# Mutating a minibinder against an Abi family protein

The target is an Abi family protein from Alphaproteobacteria.

Target sequence: MAESQVPYPYDAATIASLKASLSEPRFATYLAKARGNEAFAFALYLYNARLAKSFLFPLSVAEVTLRNAVDGVLLQLFGAAWHQDANFRDTVLTPESLSALDKAMQRARSIERSKVIAELTFDFWSNLFRNEYADLWRTKANVAFPGLAHGEGRHEIQSLVREINRLRNRVAHHEPILDMNVPDLHSKIIKLVELRSKVTVDWMRHHSTVSVVMRTRPNLAGSAPVTLASRADQRFEIVERTSTLVRLAREKAQTCAAFVCIDEGGVAGAITHQQLAHYIATKALEMDGVIDLGDHTVSDILNNPAVADGFRAVLAGSSFFDAVKILKEPKTRVVVAVNPDDGAPVGVVLRAHRRY

Starting binder sequence: MEEKRKMMKKMGRQLLKLANRLDKNDDYYIDQELMEEFIRAVWKFALVLEDADDDDDMKKLSKLEKKINKLIDKIEEMLD

This is the structural model for those sequences.
Amino acid sequence: MAESQVPYPYDAATIASLKASLSEPRFATYLAKARGNEAFAFALYLYNARLAKSFLFPLSVAEVTLRNAVDGVLLQLFGAAWHQDANFRDTVLTPESLSALDKAMQRARSIERSKVIAELTFDFWSNLFRNEYADLWRTKANVAFPGLAHGEGRHEIQSLVREINRLRNRVAHHEPILDMNVPDLHSKIIKLVELRSKVTVDWMRHHSTVSVVMRTRPNLAGSAPVTLASRADQRFEIVERTSTLVRLAREKAQTCAAFVCIDEGGVAGAITHQQLAHYIATKALEMDGVIDLGDHTVSDILNNPAVADGFRAVLAGSSFFDAVKILKEPKTRVVVAVNPDDGAPVGVVLRAHRRY
Amino acid sequence: MEEKRKMMKKMGRQLLKLANRLDKNDDYYIDQELMEEFIRAVWKFALVLEDADDDDDMKKLSKLEKKINKLIDKIEEMLD
């Protein structure tokens, strides 16, 4: 009983042995998240394992849900042997999906539909909702998922199953999932199942342990809160008020999440990609399709009150949870984590589609 | 010159429409890599448009416009 409550003694020899056994490259991911604290890195490693385990049941329900929904439609359109139907195979399936079906039939060593279906993976079922299959779902999406609202269809299902499949692949390959939006992924699984059966989703939600496991996320030193710095995205580009848009375009980082404007007083503003697109569009239309990127500066963008009021500078050591509350303010689009000693930016948190 | 203006105005209307949709949908997920690819394409379009003066440049602009439209379609799929 007490084994889970007794601290594990991580001495230097134990750490070295565990790193060697678990692979230095895999451990490095967790060590980076732990900012070099090795005991905390192992706590994160164990937390990732517990979190992945908690998704096994919800993912299994999602897969059965999706499989049965698609199988039901294919039965209607192509009959009990749809996996052998020449029209389905030769005119509906893409070459990639046909190859996957043929491999599943080889693994099944049977022509029985049920045995072939058992060999098909979530990848196969999720890929059937891509744009290439739009005609298949034009009138059948609601048959597969009766819970779809008016105006919802293939697009809604595709958006759910693509992200669920990314999670499933990470879990199946024992890859880290801590950098994914786990609460959102759980909600997507719930939504997919709900669209098919409210009874099933109520049953699955009752037995899911994902939320319970998420509350066990370890803190540094066993009691340290999750800080803004620990979760903030470090991919930002520093700009000055006098920086022109042409300079930003030529010097931007490939993976820059936002631009952070610095002046004498520290962080003076932050600009998202959405705000840039809006600014460019507005100015081009005002000038009848003429825009010179050299005539516009970061200062010009920040003079818009929506942009200027859209950021908050927050101390890097602050609670991440409290910082996320700031992002719920109607105007706030970005929180800039700042070093208390000099006010320098150390990361950004963007207002995302999904809640944190 | 006239063709450049028409292309920029069409692009501007599409960008504004997308931006307004994103503002109206305050509880959505957009793949950050997709948004970054989108804005890079918009930047490149604007840079090429600024300097464009021959048929080769106009061909580049047409290719970029098509790429941007495909990226807008992908983003709008996520909003739906």

All structures and binding outcomes here are computer predictions, not measurements.

## Round 1: R40S and E77D

With R40S in helix 2 and E77D in helix 3, computed binding goes down. The binder's Arg40 only grazes target Gln254, and its Glu77 has no stable partner, so the contacts do not explain why the variant cannot be placed reliably. The starting design remains the parent sequence, the best so far and the basis for further mutation.

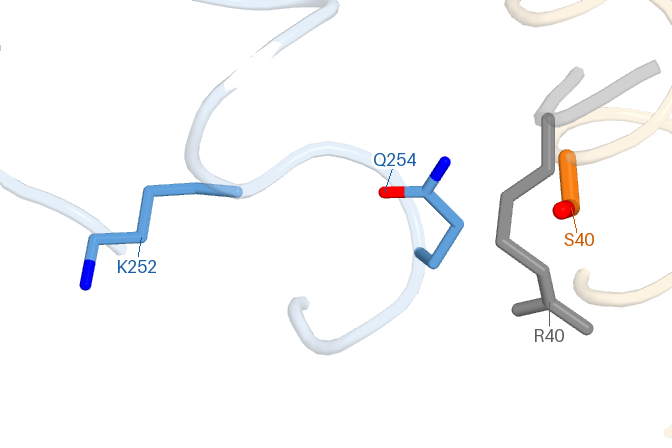
R40S near target Lys252 and Gln254, with the old side chain gray, the new one orange and target residues blue. Each close-up shows one of several predicted models, with close polar atoms joined by dashes; a bond that most other predictions lack is treated as absent in the text.

## Round 2: R13I

The helix 1 mutation R13I is expected to reduce affinity and is discarded. Binder Arg13 rests against target Leu285, whereas the variant's position is uncertain. Arginine's long, flexible stem may reach this leucine in a way that short, branched isoleucine cannot.

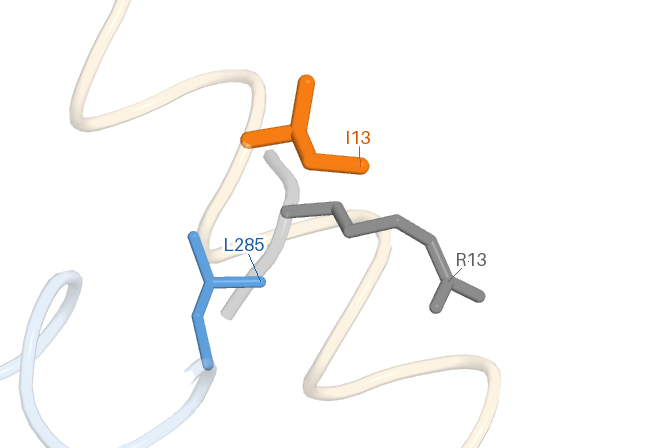
R13I beside target Leu285.

## Round 3: R40K and A46E

Together, R40K and A46E in helix 2 are predicted to be damaging, and neither is kept. The original residues lightly brush target Gln254 and Leu293, respectively, and the variant has no dependable placement. A charged glutamate beside nonpolar Leu293 could be costly, although the two effects cannot be separated.

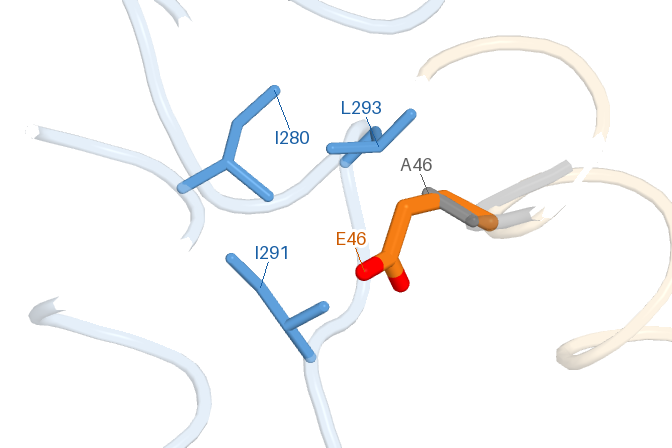
A46E with target Ile280, Ile291 and Leu293.

## Round 4: R5K and Q32D

After R5K in helix 1 and Q32D in helix 2, predicted affinity is lower. Binder Arg5 forms a salt bridge with target Asp288, hydrogen-bonds to its backbone and lies against Val290. Binder Gln32 hydrogen-bonds to target Asp233, which an aspartate might repel, but the variant's contacts are too uncertain to tell. The parent sequence stands.

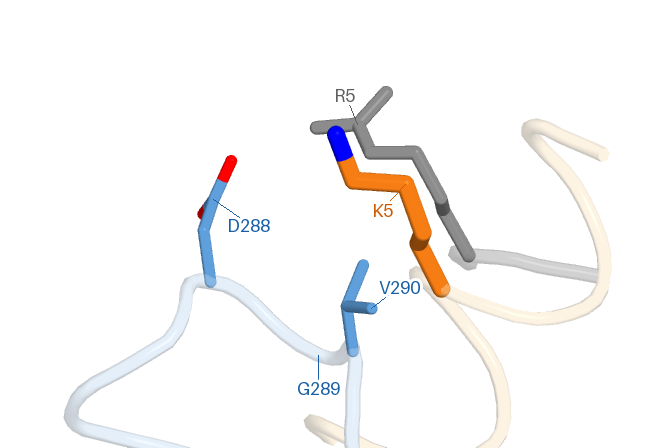
R5K with target Asp288, Gly289 and Val290.

## Round 5: K9R and D27F

A binder carrying K9R in helix 1 and D27F in the following loop is predicted to bind more weakly. Its Arg9 keeps the salt bridge to target Asp288 and adds a hydrogen bond to that residue's backbone, but loses contact with Gly289. Position 27 trades a faint touch on target Arg354 for packing against Arg351. These apparent gains leave the decline unexplained, and the pair is dropped.

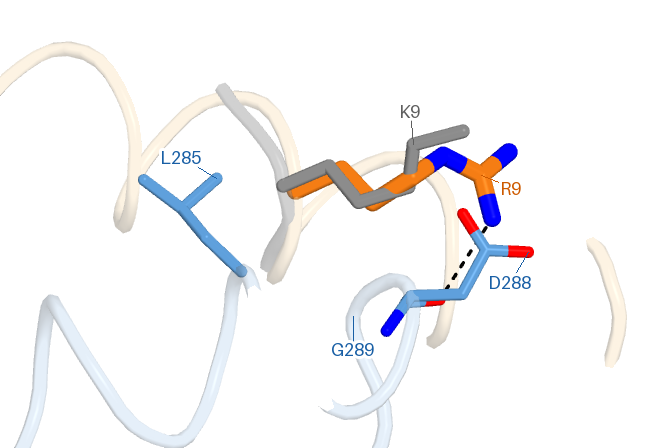
K9R with target Leu285, Asp288 and Gly289.

## Round 6: E36K

E36K, in helix 2, sends computed binding sharply down and is rejected. Binder Glu36 forms a salt bridge with target Arg235, while the variant finds no convincing fit. Reversing the charge probably turns attraction into repulsion.

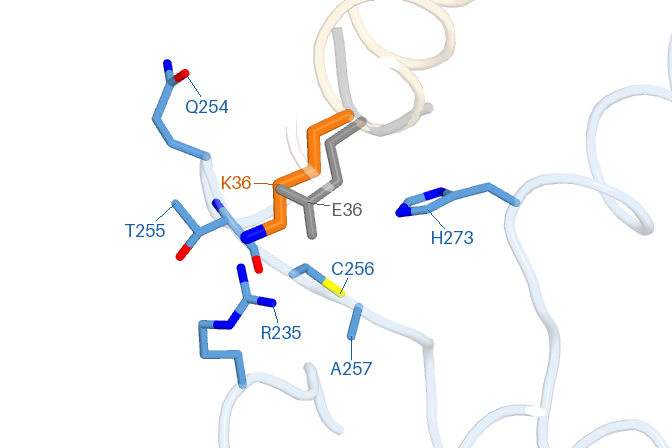
E36K, laid onto the parent sequence's pose, near target Arg235, Gln254 and His273.

## Round 7: F38L and V42I

F38L and V42I in helix 2 are predicted to be tolerated, with little change. Neither side chain at position 38 engages the target steadily. The larger Ile42 just reaches target Ala277, while binder Ala19 loses its packing on target His278. The parent sequence is retained.

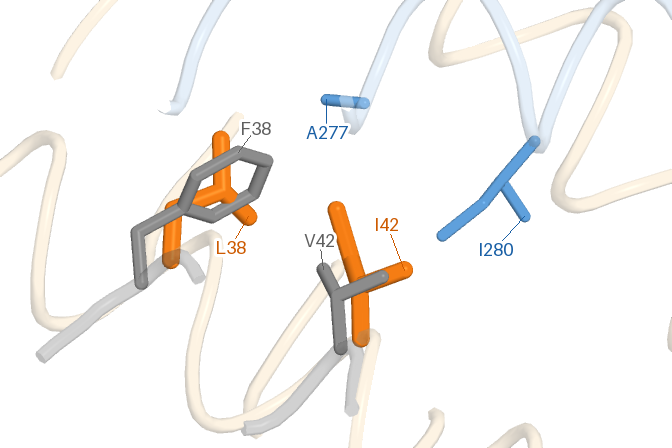
V42I and F38L with target Ala277 and Ile280.

## Round 8: E36Q

With E36Q in helix 2, predicted affinity is lower, so Glu36 stays. Glutamine has nearly the shape of glutamate but cannot form the salt bridge to target Arg235, and the binding mode becomes uncertain. Alongside the larger loss from lysine, this suggests that the negative charge itself matters.

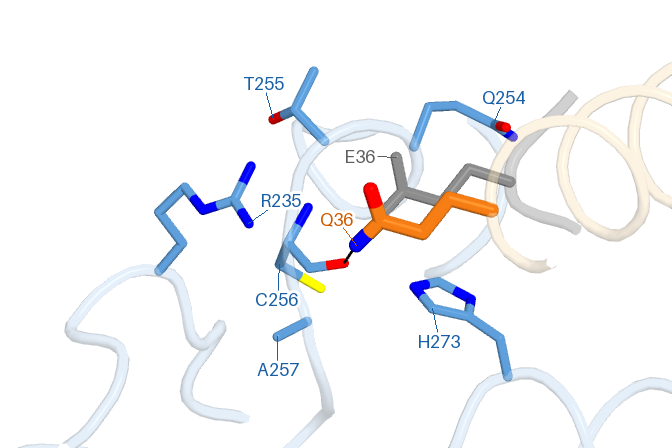
E36Q near target Arg235, Gln254 and His273.

## Round 9: K9D and R40Y

Combining K9D in helix 1 with R40Y in helix 2 is expected to reduce affinity. Binder Lys9 pairs with target Asp288, whereas binder Arg40 hardly meets the target. Repulsion between aspartates is plausible, but the variant has no trustworthy pose and tyrosine may contribute. Both mutations are set aside.

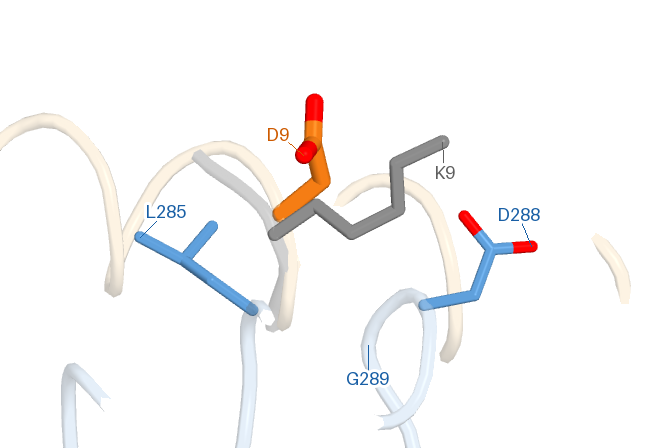
K9D, laid onto the parent sequence's pose, with target Leu285, Asp288 and Gly289.

## Round 10: L22M and F38L

With L22M in helix 1 and F38L in helix 2, computed binding goes up. Binder Leu22 only skims target Gln274, but the longer methionine settles against it; position 38 still lacks a steady contact. Elsewhere, binder Asp26 gains a salt bridge to target Arg351, although binder Glu36 approaches the target's like-charged Asp233. Methionine's reach may help, but it is not tested alone. This variant becomes the parent sequence.

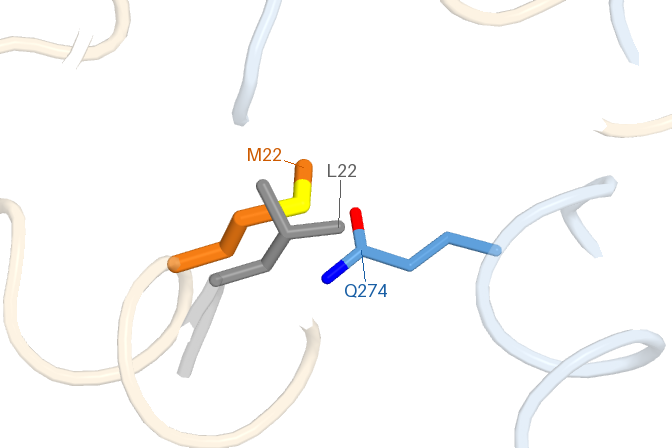
L22M beside target Gln274.

## Round 11: K9A and D27E

K9A in helix 1 and D27E in the loop are predicted to be severely damaging and are not adopted. Binder Lys9 lies along target Leu285, Asp288 and Gly289, while binder Asp27 is peripheral. The variant cannot be positioned with confidence. Alanine would forfeit the Asp288 salt bridge and much of the packing, a likely but unproven cause.

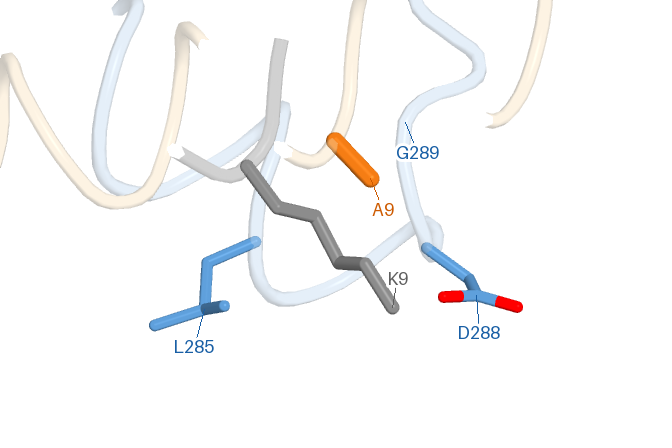
K9A with target Leu285, Asp288 and Gly289.

## Round 12: Y29P and R40Y

Y29P in the loop and R40Y in helix 2 leave predicted affinity about the same. Pro29 still meets target Arg354 but loses tyrosine's packing and hydrogen bond with Arg355. Arg40, which in this parent hydrogen-bonds to the backbone of target Gln254, gives way to a tyrosine leaning on target Lys252. Those hydrogen bonds seem dispensable or compensated. The parent sequence is unchanged.

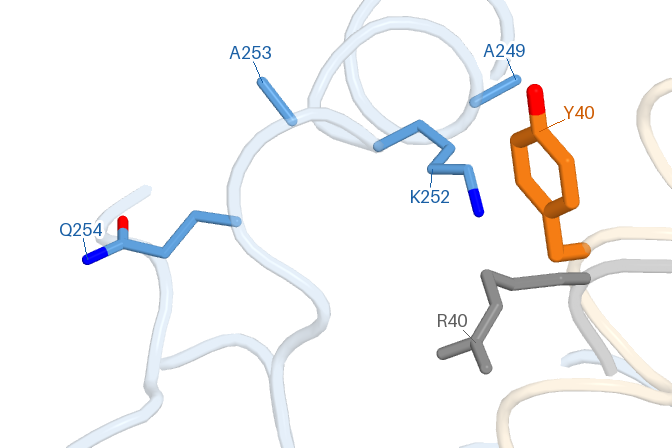
R40Y with target Ala249, Lys252, Ala253 and Gln254.

## Round 13: L49Q

The helix 2 mutation L49Q is expected to enhance affinity and is carried forward. Binder Leu49 has no lasting target contact, whereas glutamine's amide hydrogen-bonds to the backbone of target Gly289. This may seat the helix better, since binder Glu36, Ile39 and Val42 gain packing on target His273, Ala277 and Ile280, respectively.

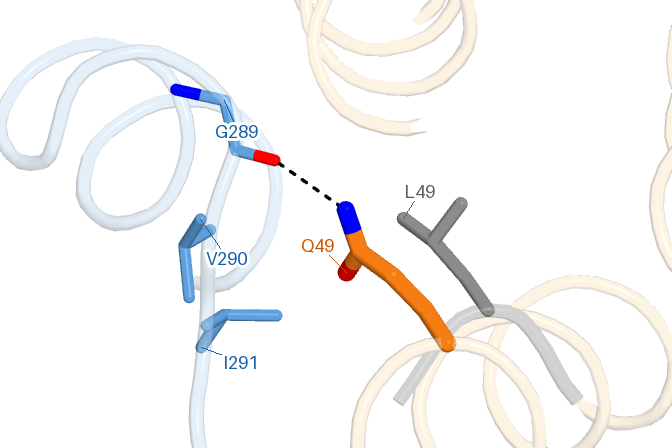
L49Q with target Gly289, Val290 and Ile291.

## Round 14: N20Y and W43F

With N20Y in helix 1 and W43F in helix 2, the design is predicted to bind more tightly. Position 20 loses its marginal contact with target His278. Phe43 gives up tryptophan's contacts with target Ala253 and Phe259 but keeps Leu248, Ala249, Leu276, Ile280 and Leu293. The smaller ring may fit this hydrophobic patch more comfortably, though its effect is not isolated. Both mutations enter the parent sequence.

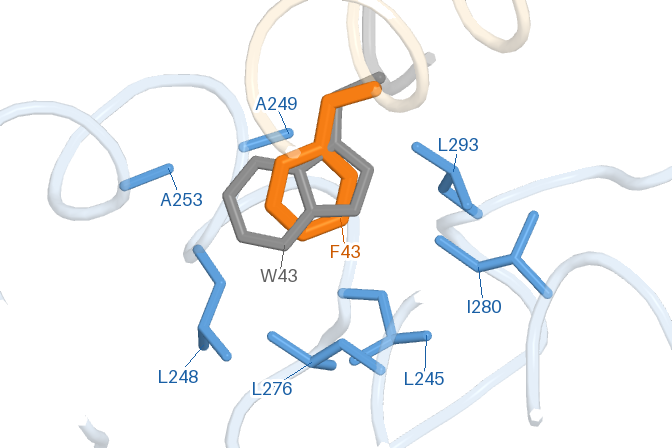
W43F among target Leu248, Ala249, Leu276, Ile280 and Leu293.

## Round 15: R5K, G12A and R40Q

After R5K and G12A in helix 1 and R40Q in helix 2, predicted affinity is higher, and all three are kept. Lys5 gives up arginine's bonds to target Asp288 and rests on Gly289 and Val290. Ala12 adds a methyl group against target Ala281 and Leu285, which glycine scarcely reaches; alanine also generally stabilizes helices. Gln40 packs against target Gln254, where this parent's arginine only grazes Ala253. No single mutation can take the credit, and R5K also appears in the weaker variant of round 4.

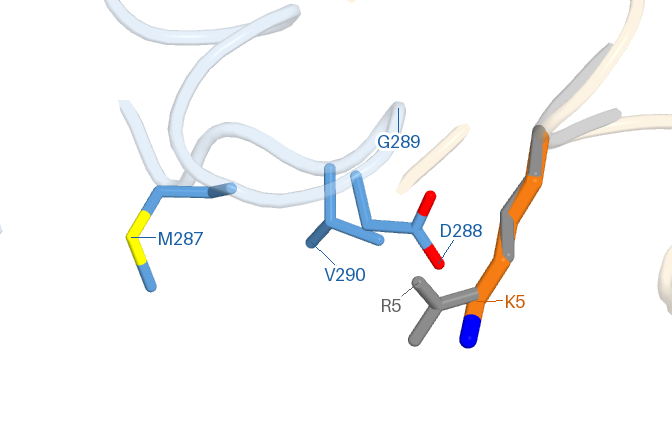
R5K with target Met287, Asp288, Gly289 and Val290.

## Round 16: D26N, E36A and F43Y

With D26N in the loop and E36A and F43Y in helix 2, computed binding goes down. Asn26 still touches target Arg351 but without a salt bridge. Ala36 loses the bridge to target Arg235, retaining only His273. Tyr43 brings a hydroxyl to a largely nonpolar patch and loses target Gln254 and Leu276. Any of these could contribute, and none is kept.

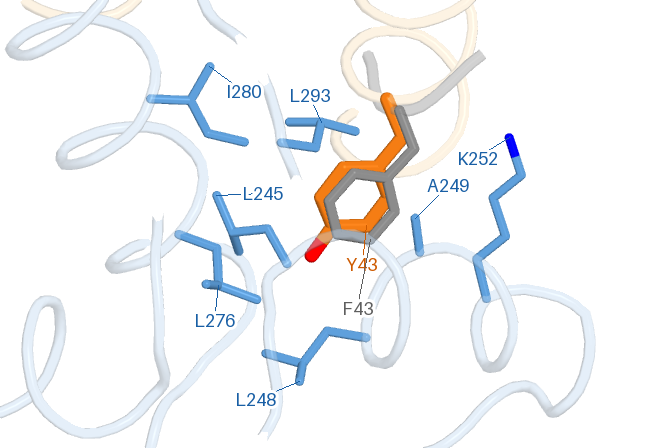
F43Y among target Leu248, Ala249, Leu276, Ile280 and Leu293.

## What the target wants from a binder

The best design comes from round 15 and carries R5K, G12A, N20Y, L22M, F38L, R40Q, W43F and L49Q. Its predicted affinity is far higher than the starting design's, and its interface is modelled with confidence.

Final binder sequence: MEEKKKMMKKMARQLLKLAYRMDKNDDYYIDQELMEELIQAVFKFALVQEDADDDDDMKKLSKLEKKINKLIDKIEEMLD

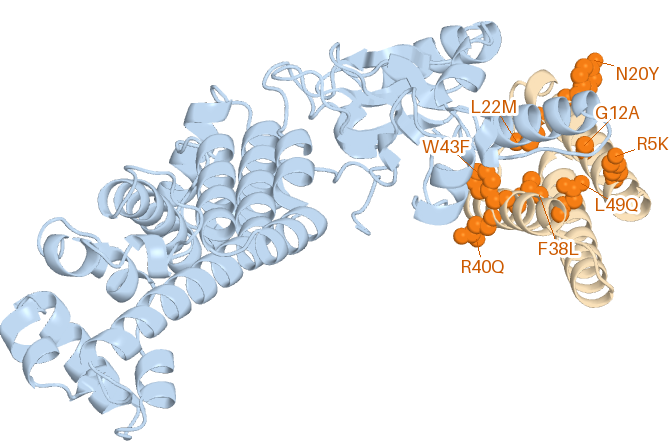
The final complex, with the target pale blue, the binder pale orange and side chains that differ from the start as orange spheres.

The clearest evidence comes from single mutations. The predictions favor a negative charge at binder position 36 facing target Arg235, glutamine at 49 to reach the target's Gly289 backbone, and arginine over isoleucine at 13 beside target Leu285.

Combined mutations more tentatively support phenylalanine at 43 in the hydrophobic patch, alanine at 12, methionine at 22 and glutamine at 40 for close packing. They also support salt bridges from binder Lys9 and Asp26 to target Asp288 and Arg351, respectively.

The predictions argue against neutralizing or reversing the charge at 36. With less certainty, they also disfavor replacing Lys9 or putting polar groups at 43 and 46, where the target's surface is mostly nonpolar.